A tryptophan flanked by a methionine and a lysine-arginine pair marked the largely helical binding site on the target, a ferritin-like protein from Lactobacillus iners. Nothing was measured: all structures and outcomes were computational predictions.

Target sequence: MKYPKTKEILNEAVADLIKLHLVVHQHHWYMRGERFLKLHPYLDEVMDELSEQLDLAAERIVILDGNPCSSLKEVLEKSKIKESEGDYNLTINERFSIIVDDLRQLRDLYQKGIRISAEEGDDSTNDMLILFNTSVEKRIWMMSAELDQAPKNDD

Starting minibinder, 65 residues: MTEPERELRRELAKVRAEMRELQRVKASGDASREEYDEAFDRVQEASRAYDAALRRVHEARRRRQ

Predicted starting complex, target first:
Amino acid sequence: MKYPKTKEILNEAVADLIKLHLVVHQHHWYMRGERFLKLHPYLDEVMDELSEQLDLAAERIVILDGNPCSSLKEVLEKSKIKESEGDYNLTINERFSIIVDDLRQLRDLYQKGIRISAEEGDDSTNDMLILFNTSVEKRIWMMSAELDQAPKNDD
Amino acid sequence: MTEPERELRRELAKVRAEMRELQRVKASGDASREEYDEAFDRVQEASRAYDAALRRVHEARRRRQ
Repeated sequence: MKYPKTKEILNEAVADLIKLHLVVHQHHWYMRGERFLKLHPYLDEVMDELSEQLDLAAERIVILDGNPCSSLKEVLEKSKIKESEGDYNLTINERFSIIVDDLRQLRDLYQKGIRISAEEGDDSTNDMLILFNTSVEKRIWMMSAELDQAPKNDD
Repeated sequence: MTEPERELRRELAKVRAEMRELQRVKASGDASREEYDEAFDRVQEASRAYDAALRRVHEARRRRQ
């Protein structure tokens, strides 16, 4: 089996991406508040980024003769991202804070994947995960700035 | 540095400039909702351009492999 640890990390990422997409979608549906007209469509862009990363990660697993996580059962077993039922009482700032914390979990997984793919010599996956990490760090920065907070990408 | 990497640096500089302008507008305390929304929209446009430049860097590196 070529690149076994890299494939395992990619599958964790696939599961996290599937789950986080739904989490962001839920906040998109339940959002209310003063800046709704601007920040509601903003979450569409976040979801689009997650969907693109999901597709690239899953296709990379297929290219490596692997089996991407593709059922809700697998997602729930593999992803540690927390979820809850929808709640109209959360403010937009609370929703952004939750999403930023989840994006930090995804960032940490991507950084682990960058190390593992380098160790196994999977240069194509390494380059892809560096792209994903750069993108997610920018998103954390921008959403944190909406909260008047530092991005905390150097933690 | 390759042309895609130079483009990425230019687009990052634009994102930083628009983020600074958005923060200035927020801090002024007298900006209208329209002024805030315009600054926000400029940040989003710059962010999209940066994302496109980042994809081009990835594609260029993949072609070298």

The binder's first helix rested on the target's Trp141, while its second ran from the target's Lys38 and Tyr42, past Lys138, to Leu131. Each round mutated the best design so far.

Round 1, Val15Lys/Lys26Tyr/Ser47Asp, ranked far lower than the starting design. Val15 had lain against the target's Trp141, Lys26 had formed a salt bridge to its Asp148, and Ser47 had hydrogen-bonded to its Lys138. The variant could not be placed reliably, so the cause remained unresolved.

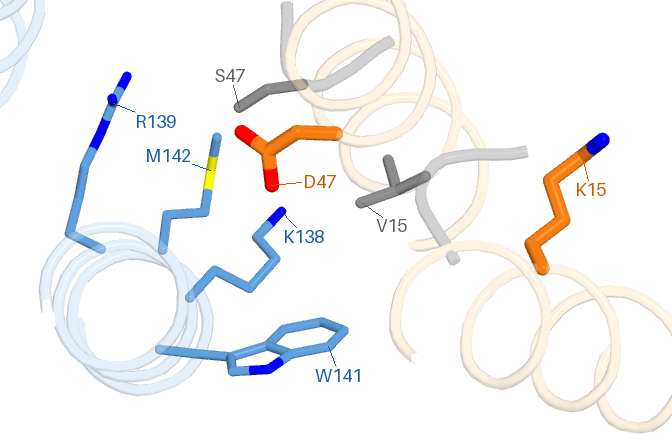
Ser47Asp and Val15Lys, with old side chains gray, new ones orange, and target Lys138, Arg139, Trp141 and Met142 blue. Throughout, dashed lines are the polar contacts of just the one model drawn; the text follows the consensus of the predictions, so the two can differ.

In round 2, Lys26Tyr/Ser47Ile was predicted to be strongly deleterious. Tyrosine lacks the charge that had paired with target Asp148, and isoleucine lacks the hydroxyl that had reached target Lys138. Either loss could have mattered, but no trustworthy complex emerged.

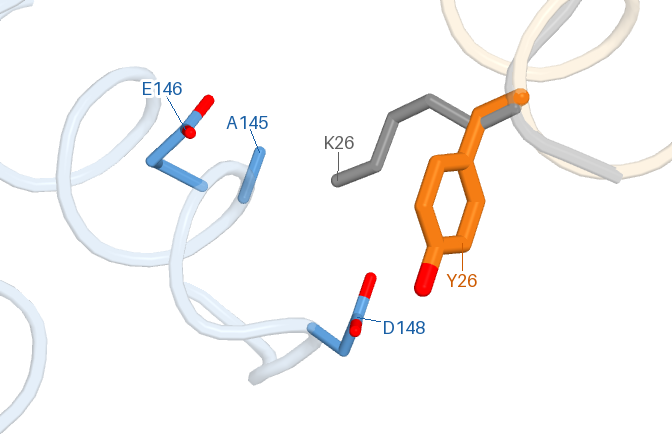
Lys26Tyr, laid onto the earlier design's pose, near target Ala145, Glu146 and Asp148.

Met19Leu/Gln44Met, in round 3, was predicted to be neutral. On the first helix, Leu19 kept the contact with target Trp141 and added Met142 and Ala145. On the second, Met44 stayed against target Tyr42 and reached Glu45. The broader contact brought no clear gain, and neither mutation was kept.

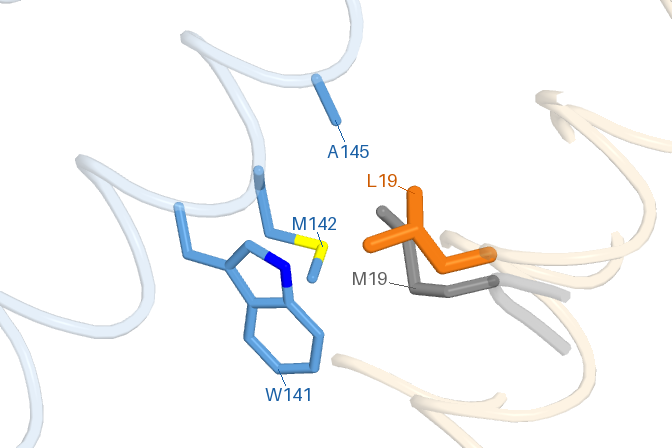
Met19Leu beside target Trp141, Met142 and Ala145.

Round 4 introduced Tyr36Asp/Phe40Val/Gln65Lys and underperformed badly in silico. Phe40 had covered the target's Lys38, Leu39 and Tyr42, while Tyr36 and the terminal Gln65 had hydrogen-bonded to its Glu146 and Ser124, respectively. Removing the aromatic rings may have stripped away useful packing, though the new arrangement was too uncertain to interpret.

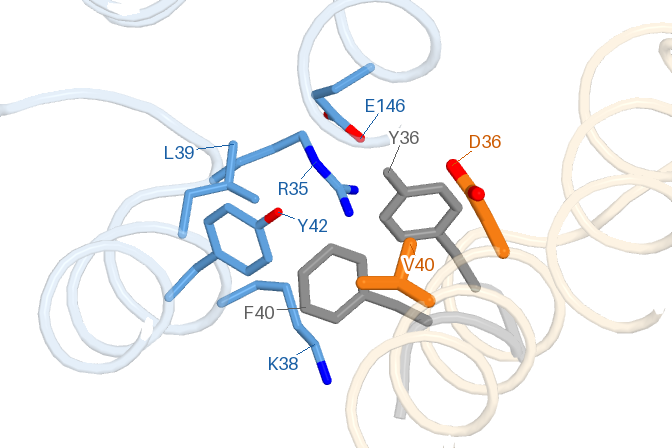
Phe40Val and Tyr36Asp with target Arg35, Lys38, Leu39, Tyr42 and Glu146.

For Met19Ala/Phe40Ala/Arg55Glu, round 5, the predicted effect was strongly negative. Alanines replaced the large side chains facing target Trp141 and Tyr42, and an acid replaced the salt-bridge partner of target Glu52. Lost packing and charge repulsion were both plausible, with no dependable model to distinguish them.

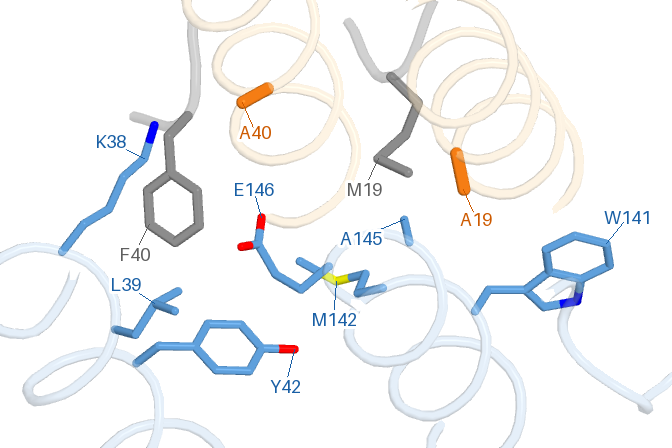
Phe40Ala and Met19Ala with target Lys38, Leu39, Tyr42 and Trp141.

Round 6, Tyr50Trp/Arg55Tyr on the second helix, was predicted to be tolerated, ranking about level with the start, and was not kept. Trp50 leaned on target Lys138 as tyrosine had. Tyr55 only grazed target Glu52 and Leu131, suggesting that the arginine's salt bridge to Glu52 was dispensable.

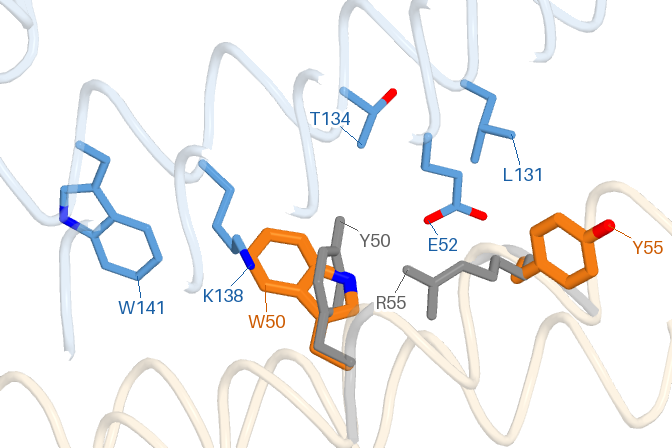
Tyr50Trp and Arg55Tyr near target Glu52, Leu131 and Lys138.

With Lys14Ala/Arg16Glu/Tyr50Phe, round 7 ranked higher and became the best design so far. Glu16 settled against target Trp141, which arginine had only brushed, and Phe50 added target Thr134 to its Lys138 contact. Binder position 14 had no steady contact before or after. Reduced positive charge may have suited this basic stretch of the target, but no mutation was isolated.

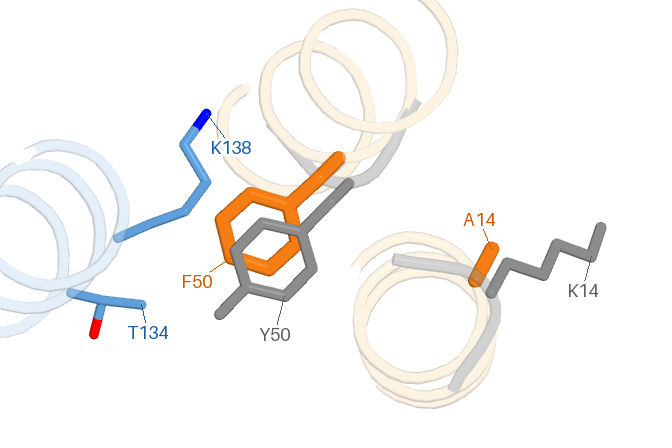
Tyr50Phe and Lys14Ala, shown with target Thr134 and Lys138.

Asp37Gln/Leu54Tyr/Gln65Thr, in round 8, was predicted to be severely damaging. Asp37 had paired with the target's Arg35, Leu54 had sat against its Leu131 and Ser135, and Gln65 had hydrogen-bonded to its Ser124 and Asp127. Tyrosine may have fitted the leucine's space poorly, though no reliable placement was found.

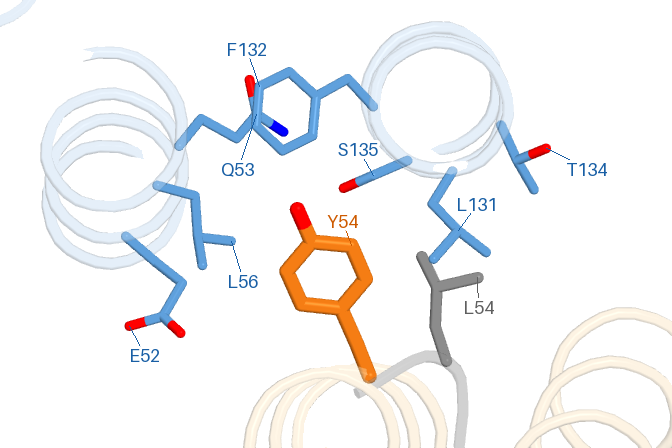
Leu54Tyr among target Leu56, Leu131, Phe132, Thr134 and Ser135.

Round 9, Val15Thr/Gln44Glu/Arg62Glu, ranked lower than the round 7 design. Glu44 gained a salt bridge to target Arg139, but Thr15 lost target Trp141, and Glu62 lost the arginine's faint contact with target Leu56 and Ile63. Threonine matches valine in size, so its polarity may have been what suited the tryptophan less well.

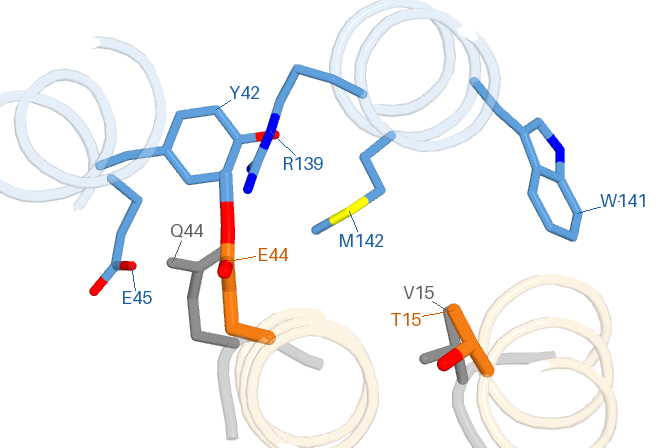
Gln44Glu and Val15Thr with target Tyr42, Arg139, Trp141 and Met142.

In round 10, Phe50Leu/Leu54Tyr underperformed in silico. Leu50 scarcely reached target Lys138 and lost Thr134, while Tyr54 exchanged target Leu131 and Ser135 for Thr134. This suggested that the binder was better served by a ring at position 50 and an aliphatic chain at 54.

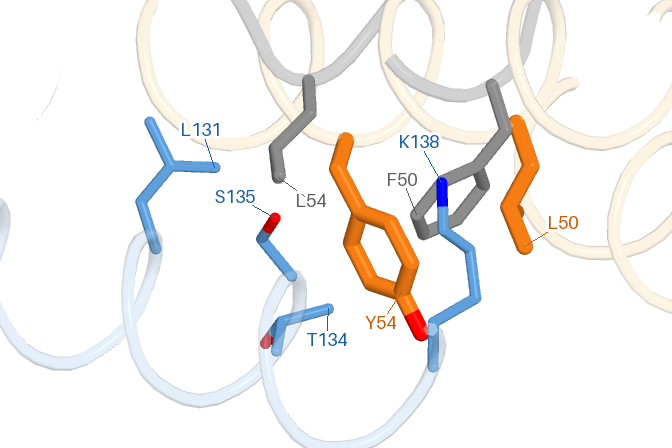
Leu54Tyr and Phe50Leu beside target Leu131, Thr134, Ser135 and Lys138.

For Phe40Tyr/Ser47Glu, round 11, the predicted effect was strongly positive, and both mutations were carried forward. Midway along the second helix, serine had offered target Lys138 a hydrogen bond. The longer, charged Glu47 formed salt bridges to target Lys138 and Arg139 and hydrogen-bonded to Tyr42. Tyr40 gave up target Leu39 and Tyr42 but gained a hydrogen bond to Glu146, which phenylalanine's ring cannot donate. Either mutation could have driven the gain.

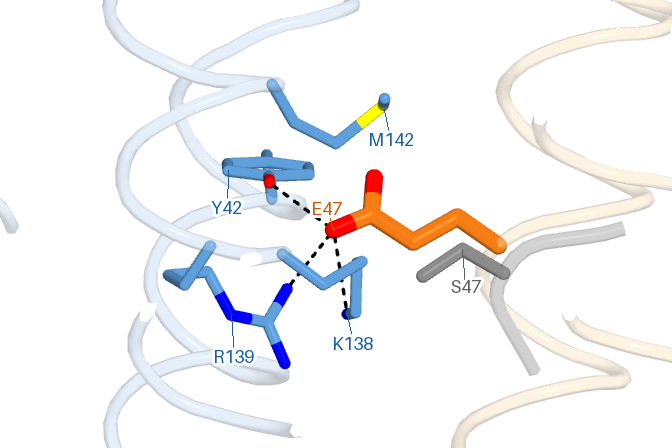
Ser47Glu among target Tyr42, Lys138, Arg139 and Met142.

Round 12 introduced Val15Asn/His58Leu and ranked far lower than the round 11 design. Leu58 kept histidine's contacts with target Leu56, Leu131 and Phe132 and added Met128. Asn15, however, lost target Trp141, and the binder's Tyr40 lost its hydrogen bond to target Glu146. As in round 9, a polar residue at position 15 was a likely cause.

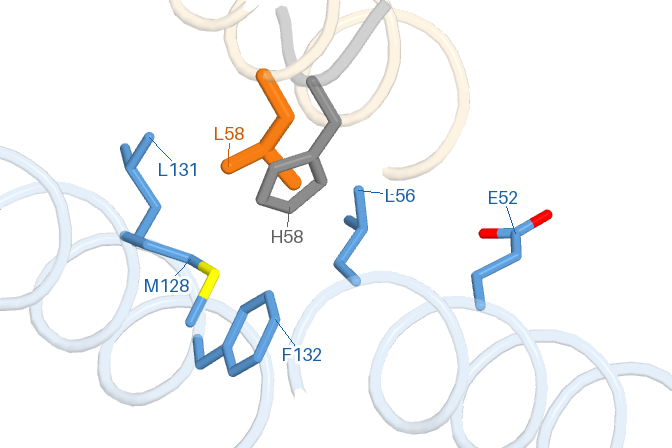
His58Leu near target Leu56, Met128, Leu131 and Phe132.

Gln44Met/Leu54Met/His58Leu, in round 13, outperformed the best design so far by a wide margin in silico and replaced it. Met44 lay against target Lys38 and Tyr42, which glutamine had only skimmed in that design. Met54 added target Thr134 while retaining Leu131 and Ser135, and Leu58 gave target Leu56, Leu131 and Phe132 a fully nonpolar partner. Better hydrophobic packing probably helped, although Met44 had been part of a neutral pair in round 3. The presence of Leu58 here pointed further to Asn15 as the liability in round 12.

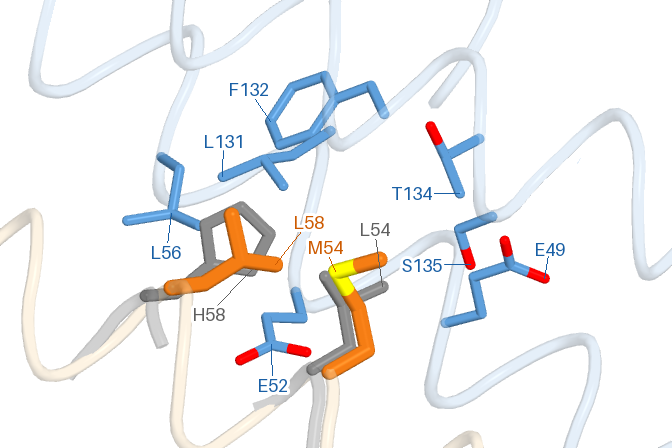
His58Leu and Leu54Met with target Leu56, Leu131, Phe132, Thr134 and Ser135.

Round 14, Glu47Gln/Asp51Glu/Arg61Leu, was predicted to be highly deleterious. Uncharged Gln47 lost the salt bridges to target Lys138 and Arg139, and Leu61 lost the one to target Asp127. Glu51 kept its own bridges but lay close to the like-charged target Glu49. Poorer charge matching seemed the likely explanation.

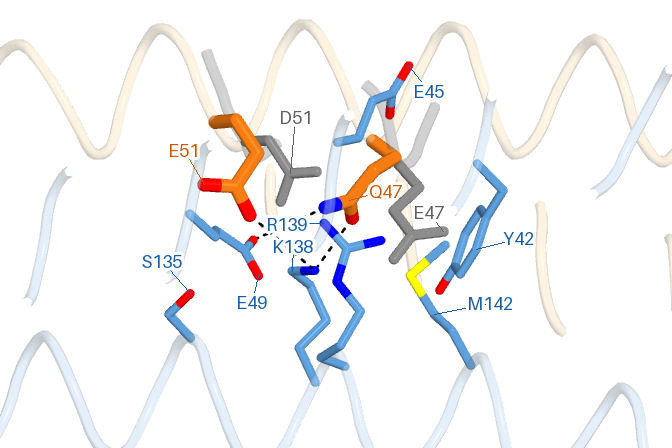
Glu47Gln and Asp51Glu near target Glu45, Glu49, Lys138 and Arg139.

With Glu47Gln/Arg62Lys, round 15 ranked lower. Gln47 still touched target Tyr42 and Met142, but a hydrogen bond to Arg139 replaced its salt bridges. Lys62 kept the bridge to target Glu59 while losing Asp55 and Leu56, perhaps because lysine lacks arginine's broad, forked tip. Both changes could have contributed.

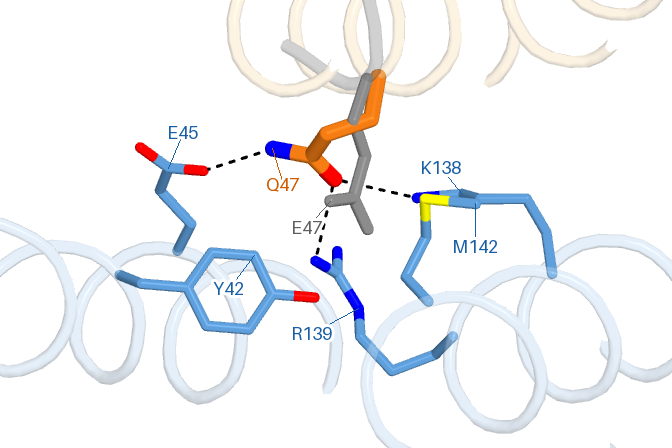
Glu47Gln beside target Tyr42, Lys138, Arg139 and Met142.

In round 16, Glu47Ser/Phe50Tyr/Leu58Phe had a large negative predicted effect. Ser47 hydrogen-bonded to target Arg139 but could form no salt bridge. Tyr50 gained a hydrogen bond to target Ser135 and Phe58 reached target Met128, yet the binder's Met54 lost target Thr134 and Ser135. The additions apparently failed to offset the lost charge and packing.

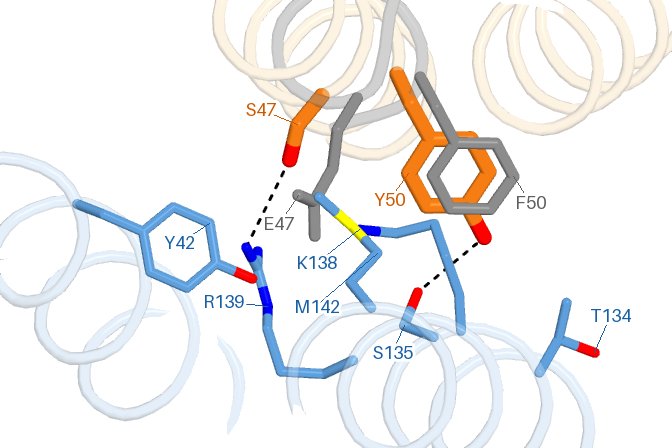
Glu47Ser and Phe50Tyr with target Thr134, Ser135, Lys138 and Arg139.

Round 17, Glu47Ile/Arg48Met, underperformed heavily in silico. Arg48 had made only glancing contact with target Glu45, so putting a nonpolar residue opposite target Lys138 and Arg139 seemed the likelier cause. The modelled complex was too uncertain to confirm this.

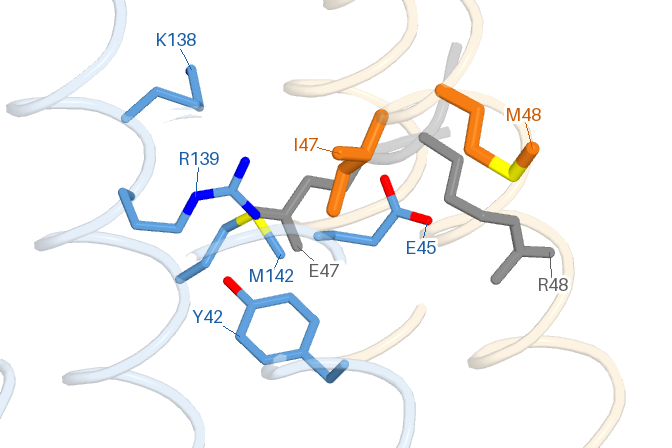
Glu47Ile and Arg48Met near target Tyr42, Glu45, Lys138 and Arg139.

The best design overall came from round 13 and carried Lys14Ala/Arg16Glu/Phe40Tyr/Gln44Met/Ser47Glu/Tyr50Phe/Leu54Met/His58Leu. It ranked far higher than the start, and its interface was predicted with confidence.

Final sequence: MTEPERELRRELAAVEAEMRELQRVKASGDASREEYDEAYDRVMEAERAFDAAMRRVLEARRRRQ

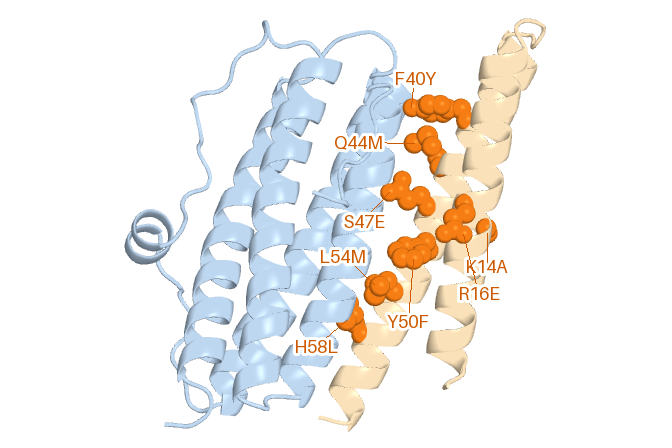
The whole final complex, with the target pale blue, the binder pale orange, and side chains that differ from the start as orange spheres.

The predictions favored an acidic center on the binder's second helix, with Glu47 and Asp51 facing target Lys138 and Arg139. On one side they favored tyrosine at binder position 40, reaching target Glu146, and methionine at 44, against target Tyr42. On the other they favored an aromatic ring at 50 along target Lys138, then methionine at 54 and leucine at 58 around target Leu131. At the edges, the best design held target Trp141 with nonpolar residues at 15 and 19, and met target acids with Lys26, Arg61 and Arg62. Because mutations came in groups, each preference remained an inference. The changes to avoid, by these predictions, were a polar residue at 15, a small one at 40, tyrosine at 54, and loss of the glutamate at 47.